User: What surface of the target does this binder cover? The target is from human Mucin-6 (MUC6), and the design is an 89-residue minibinder.

Target sequence: GHCSLEGGSFVTTFDARPYRFHGTCTYILLQSPQLPEDGALMAVYDKSGVSHSETSLVAVVYLSRQDKIVISQDEVVTNNGEAKWLPYKTRNITVFRQTSTHLQMATSFGLELVVQLRPIFQAYVTVGPQFRGQTRGLCGNFNGDTTDDFTTSMGIAEGTASLFVDSWRAGNCPAALERETDPCS

Starting binder: DTLREEAERLYDEARKLMEEAIRAFEAGNFEEAFRLAMEAGRLITEAIRLAAEAIKKGDTDPWTILLLRYAEWLAEIVEEFIERVAEEL

Modelled complex:
């Protein structure tokens, strides 16, 4: 399964459903019982232009009971707040420089993250087949059906990306709908 | 100690009870599976309440929000499991 975070605010789910949102928050991309220690992958978005409606990915975070690995657009990797030299290894996770412009986080539990640092900060999430039907978050539920990929944290399938994205906030930030100005376009 | 820590403890206990309930179900012990799942449901309901209260009182740590999201998901699994076991009783 593949999920991508491209451009400023474009997402393509594990079921290949594309959408766009505007937000300045931390969001849960992926949670799953297949991730050890109650892990989750999260994305941090911030303003990227002169308009409040222009937002982009600035960091990707892997959070579990043991680790808080942050890969940020300033090309610094931290775990639990401490900067780490690459390659960086834990028991189950290795973070390394794949190329001059890409970092990779490889894991023993079927999660792989590739972060493009330049020219635009983008992220690509790959999960093994054991995750099928067992994911939640901005990357969708990986069940082969795009009609319910906008399932909120309360388990309710929504028809709009805004309500869906808002439900996956993991921080003190305004709701995506409150930040929109005029929906006429 | 904190609302988040108690919620985490209850979530952990509920998860353990559900593992036991599933094992009982697989062994054909449907009354025991039902009893264990009902208890897991009570604990997870309280874990959700405590985590939500922590957030309402200003706990914005992503871990607390993630814990709530996992607790809510487990509650759905528990509810579905209880219905499944009830069909066997």
């Amino acid at each position: 399964g593949h999920c991508s975070l491209e451009g400023g605010s474009f997402v393509t789910t594990f079921d290949a459903r594309p959408y766009r949102f505007h937000g300045t928050c931390t969001y849960i991309l992926l949670q799953s019982p297949q991730l050890p220690e109650d892990g989750a992958l999260m994305a941090v978005y911030d303003k990227s232009g002169v308009s409040h409606s222009e937002t982009s990915l600035v960091a990707v975070v892997y959070l579990s009971r043991q680790d808080k690995i942050v890969i940020s657009q300033d090309e610094v990797v931290t775990n639990n707040g401490e900067a780490k030299w690459l390659p960086y290894k834990t028991r189950n996770i290795t973070v390394f420089r794949q190329t001059s412009t890409h970092l990779q986080m490889a894991t023993s539990f079927g999660l792989e993250l590739v972060v493009q640092l330049r020219p635009i900060f983008q992220a690509y999430v790959t999960v093994g087949p054991q995750f099928r039907g067992q994911t939640r978050g901005l990357c969708g539920n990986f069940n082969g059906d795009t009609t319910d990929d906008f399932t909120t944290s309360m388990g309710i399938a929504e028809g709009t990306a805004s309500l869906f994205v808002d439900s996956w906030r993991a921080g003190n930030c305004p709701a995506a709908l409150e930040r929109e100005t005029d929906p006429c376009s | 100690d904190t609302l988040r820590e108690e919620a985490e403890r209850l979530y952990d206990e509920a998860r353990k009870l559900m593992e036991e309930a599933i094992r009982a179900f697989e062994a054909g012990n449907f009354e025991e599976a039902f009893r264990l799942a009902m208890e897991a449901g009570r604990l997870i309901t309280e874990a959700i309440r405590l985590a939500a209260e922590a957030i309402k009182k200003g706990d914005t740590d992503p871990w607390t929000i993630l814990l709530l999201r996992y607790a809510e998901w487990l509650a759905e699994i528990v509810e579905e499991f209880i219905e499944r076991v009830a069909e066997e009783l």

Advisor: It covers a hydrophobic patch on the target's strands (I28, A40, M42, L63) and the surrounding loops, which include D38, R65, R136 and R169 to N172. All structures and outcomes here come from a prediction model rather than measurement, and real binding may differ.

User: What happens with K to E at position 57 and D to E at position 59?

Advisor: Binder K57, in helix 2, and D59, in the following loop, have no lasting target contact. Computed binding goes up, making this the parent sequence, on which further substitutions are made. Neither glutamate engages the target, so contacts don't explain the gain.

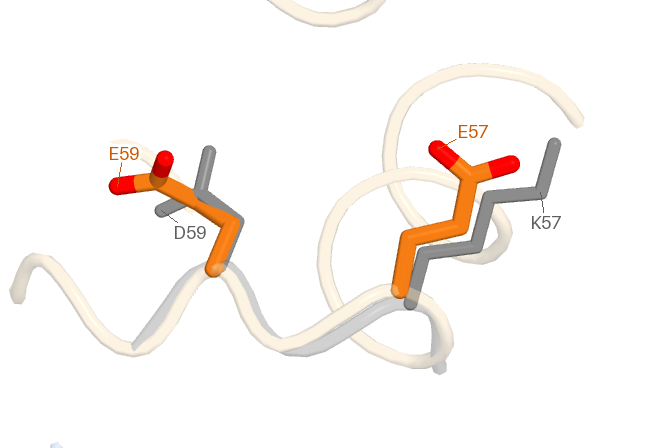
K to E at position 57 and D to E at position 59, with old side chains gray, new ones orange, and no target residue (blue in other close-ups) near enough to draw. In every panel, a dashed line is a polar contact in that particular model; the discussion ignores those that don't recur across predictions.

User: And E to D at position 59 with L to I at position 66?

Advisor: Binder E59 has no partner, while L66, in helix 3, rests on target A40 and M42. The pair ranks worse and is dropped. I66 keeps both contacts, adding target I28 and a backbone hydrogen bond to Q31. Its branching may suit the helix less well, though either substitution could be responsible.

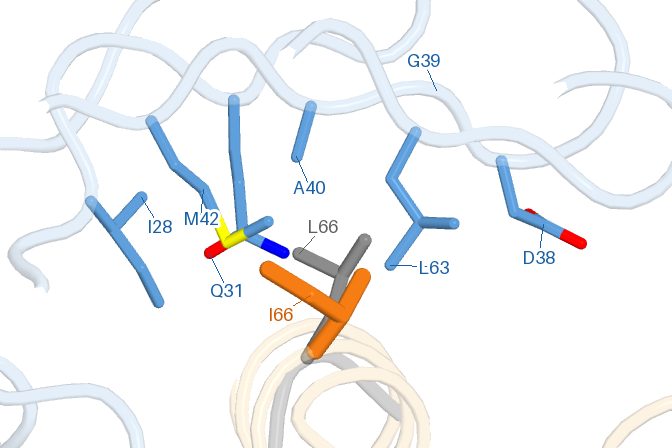
L to I at position 66, among target residues including I28, Q31, A40 and M42.

User: What about D to S at position 12 with E to D at position 59?

Advisor: Binder D12, in helix 1, forms a salt bridge with target R65 near the like-charged D38; E59 has no partner. This design is probably less likely to bind, by the model, so the parent sequence stays. S12 hydrogen-bonds to target R65, perhaps an incomplete replacement for the charge pair.

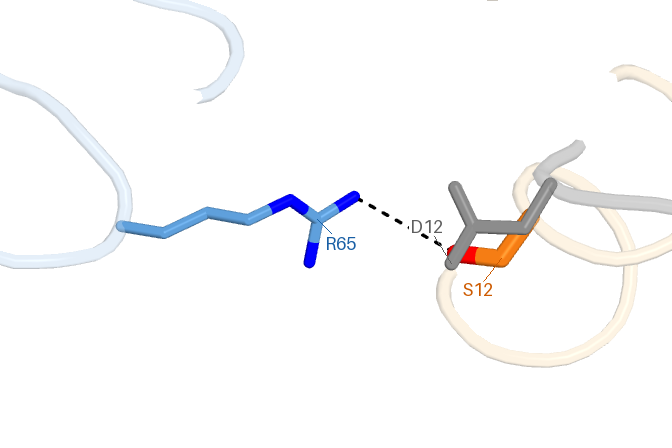
D to S at position 12, beside target R65.

User: What does I to F at position 65 do?

Advisor: Binder I65, in helix 3, lies against target A170 and G171. The calculation favors the substitution, and it is kept. F65 touches the same residues, while binder E8 gains a salt bridge with target R65 and binder E59 a backbone hydrogen bond to target N172. A flat ring plausibly covers the small alanine and glycine better.

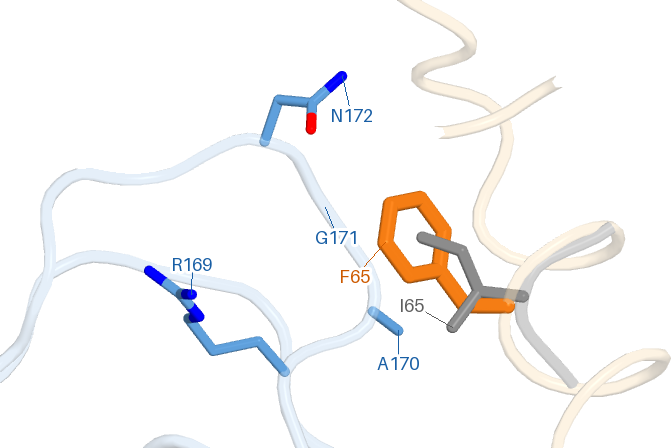
I to F at position 65, beside target R169 to N172.

User: How about E to D at position 59, F to I at position 65 and E to D at position 72?

Advisor: Binder E59 bonds to target N172, F65 covers target A170 and G171, and E72, in helix 3, grazes target S153 and M154. Computed binding goes down sharply, and nothing is kept. D59 loses the bond and I65 loses target G171, while D72 still grazes its neighbors. Reduced contact with that loop may contribute.

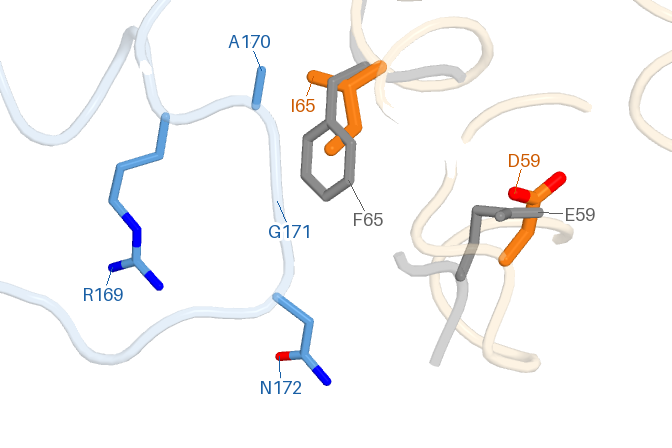
F to I at position 65 and E to D at position 59, with target R169 to N172.

User: And E to D at position 59, T to E at position 60 and F to I at position 65?

Advisor: Binder T60, in the loop, brushes target A170 and N172, the stretch E59 and F65 hold. This step ranks worse and is discarded. E60 rests on target N172 and I65 retains A170 and G171, but D59 makes no bond. Losing the ring is a likely cost.

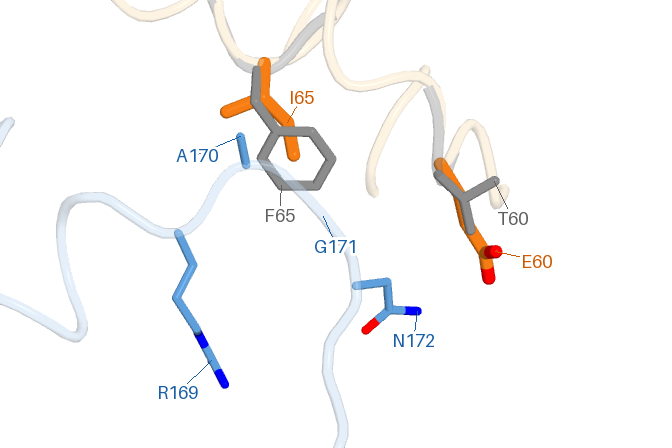
F to I at position 65 and T to E at position 60, with target R169 to N172.

User: What of E to D at position 59, F to I at position 65 and E to D at position 76?

Advisor: Binder E76, in helix 3, forms a salt bridge with target R136, while E59 and F65 hold target A170 to N172. The calculation strongly disfavors this set, so the parent sequence stands. D76 keeps the bridge and I65 the packing, but hydrogen bonds from binder position 59 to target N172 and binder R69 to target S153 disappear. The shorter D76 may compound the ring's loss, though it isn't tested alone.

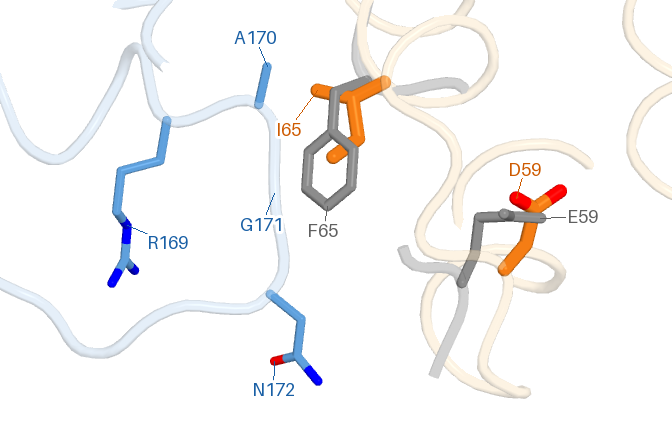
F to I at position 65 and E to D at position 59, near target R169 to N172.

User: What about I to E at position 22, M to K at position 38, T to E at position 45, E to D at position 59 and A to E at position 86?

Advisor: Only binder E59 touches the target, at N172; the others are spread over the three helices. The design ranks slightly better and becomes the parent sequence. None of the new residues makes lasting contact, leaving the gain unexplained.

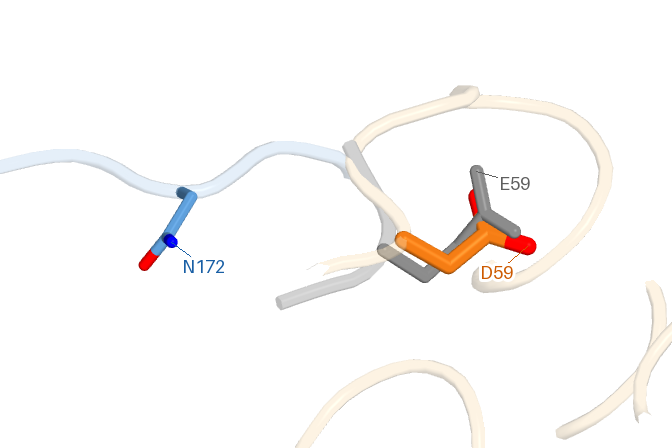
E to D at position 59, near target N172.

User: And Y to F at position 11, A to Y at position 52 and F to Y at position 65?

Advisor: Binder Y11, in helix 1, hydrogen-bonds to target D38; A52, in helix 2, has no partner; F65 covers target A170 and G171. Computed binding is about level, and the parent sequence stays. Y65 adds hydrogen bonds to the target backbone at G171 and N172, and Y52 grazes target M154. However, F11 lacks its bonding hydroxyl and binder R69 loses its bond to target S153, so gains and losses may cancel.

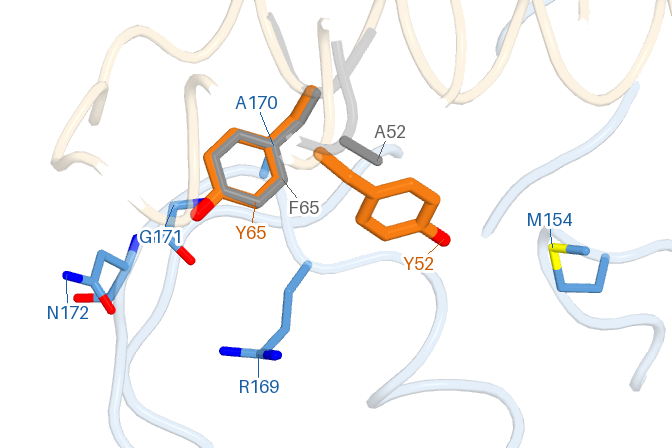
F to Y at position 65 and A to Y at position 52, with target M154 and R169 to N172.

User: How about L to E at position 50, T to D at position 60 and F to Y at position 65?

Advisor: Binder L50, in helix 2, is off the interface; T60 rests on target N172, and F65 on A170 and G171. The ranking hardly moves, so none is kept. E50 stays clear and D60 only skims the target loop. Y65 adds target R169 and a bond to the G171 backbone, perhaps offset by binder R69 again losing its hydrogen bond.

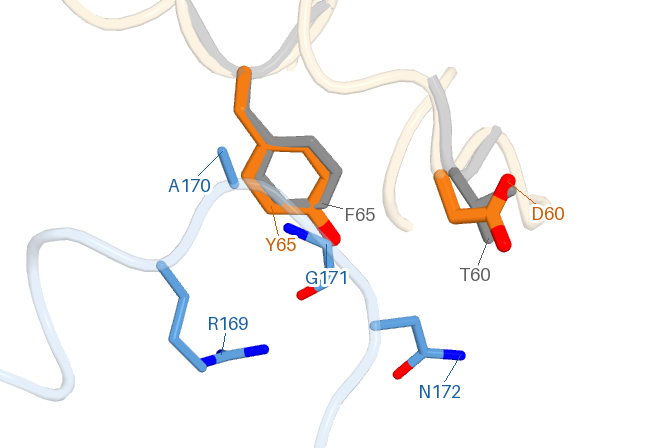
F to Y at position 65 and T to D at position 60, with target R169 to N172.

User: What happens with L to V at position 66 and R to Y at position 69?

Advisor: Binder L66 sits on target A40 and M42. R69, also in helix 3, lies against target I28, S153 and W168, hydrogen-bonding to S153. By the model, this design is far less likely to bind, and it is dropped. Its placement is too uncertain to read contacts from. Valine may underfill the patch, or tyrosine may not fit where flexible arginine does.

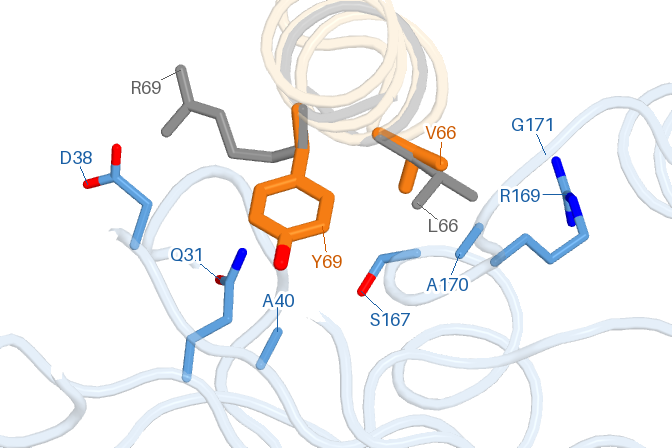
R to Y at position 69 and L to V at position 66, with the old binder overlaid on the new pose, near target residues including Q31, A40 and S167.

User: And F to Y at position 65 alone?

Advisor: Binder F65 covers target A170 and G171. The calculation has no clear preference, so phenylalanine stays. Y65 also reaches target R169, but binder R69 loses its bond to target S153 and binder E8 its packing against target R65. The hydroxyl seems to bring no net benefit.

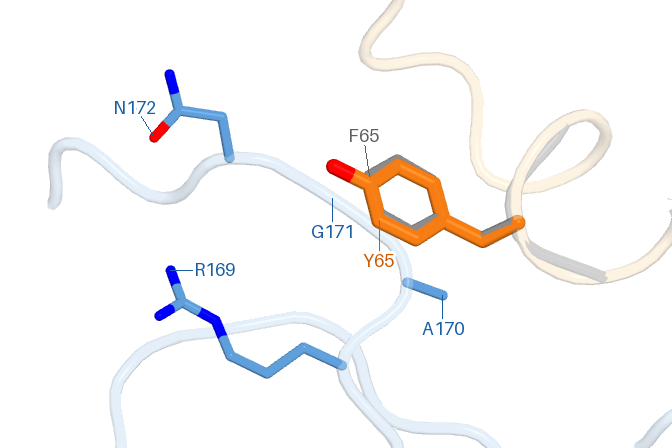
F to Y at position 65, beside target R169 to N172.

User: And T to D at position 60 alone?

Advisor: Binder T60 rests on target N172. Computed binding goes up slightly, and the substitution is kept. D60 holds that contact, and binder D59 gains a backbone hydrogen bond to target N172, suggesting a better-seated loop.

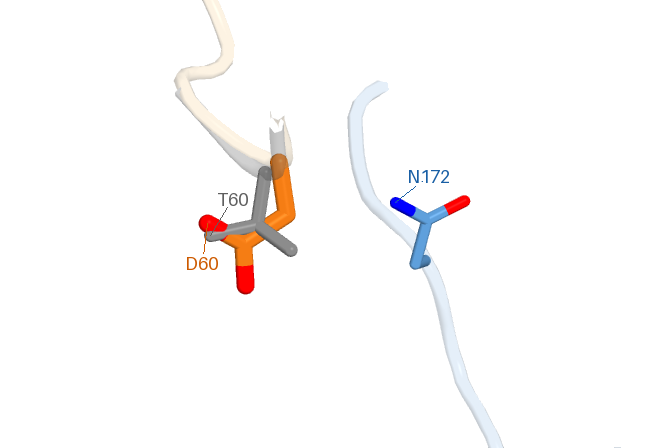
T to D at position 60, beside target N172.

User: What about D to T at position 60 with F to W at position 65?

Advisor: Binder D60 touches target N172, and F65 covers A170 and G171. This step ranks worse and is set aside. T60 only brushes N172, while W65 adds target R169 and binder R69 gains bonds to the target backbone. Tryptophan may be too bulky, but undoing D60 could also contribute.

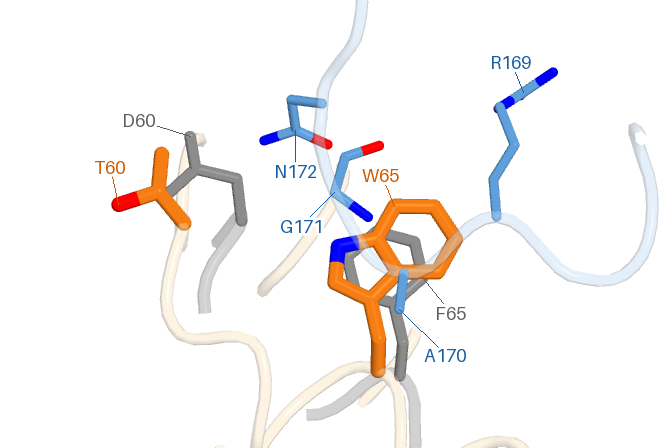
F to W at position 65 and D to T at position 60, with target R169 to N172.

User: Which design ranks best overall?

Advisor: The one from T to D at position 60 alone, which also carries E22, K38, E45, E57, F65 and E86. It ranks far better than the start, with a confidently predicted interface.

Its sequence: DTLREEAERLYDEARKLMEEAERAFEAGNFEEAFRLAKEAGRLIEEAIRLAAEAIKEGDDDPWTFLLLRYAEWLAEIVEEFIERVEEEL

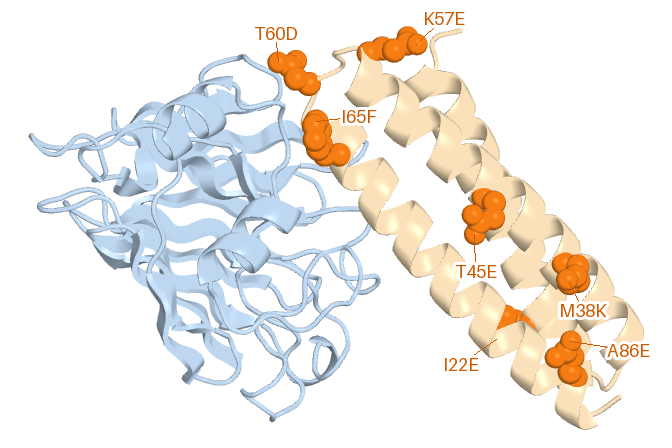
The whole final complex, with the target pale blue, the binder pale orange and side chains that differ from the start as orange spheres.

User: What does this target want from a binder?

Advisor: The predictions favor a largely hydrophobic and aromatic face on helix 3. Binder P62, W63 and L66 cover the strand patch, Y70 and W73 lie by target Q31 and S32, and R69 reaches target I28, S153 and W168. Polar partners line the edges: binder E8 and D12 for target R65, Y11 and R15 for target D38, and E76 for target R136. Several of these are never varied, so their roles rest on modelled contacts.

Single substitutions favor phenylalanine over isoleucine at binder position 65, with tyrosine about equal to phenylalanine, and slightly favor aspartate at 60. The calculation disfavors combinations that replace binder L66 or R69, shorten E72 or E76, introduce W65 or, probably, remove D12, though none of these is isolated. Extra contacts alone don't reliably raise computed binding.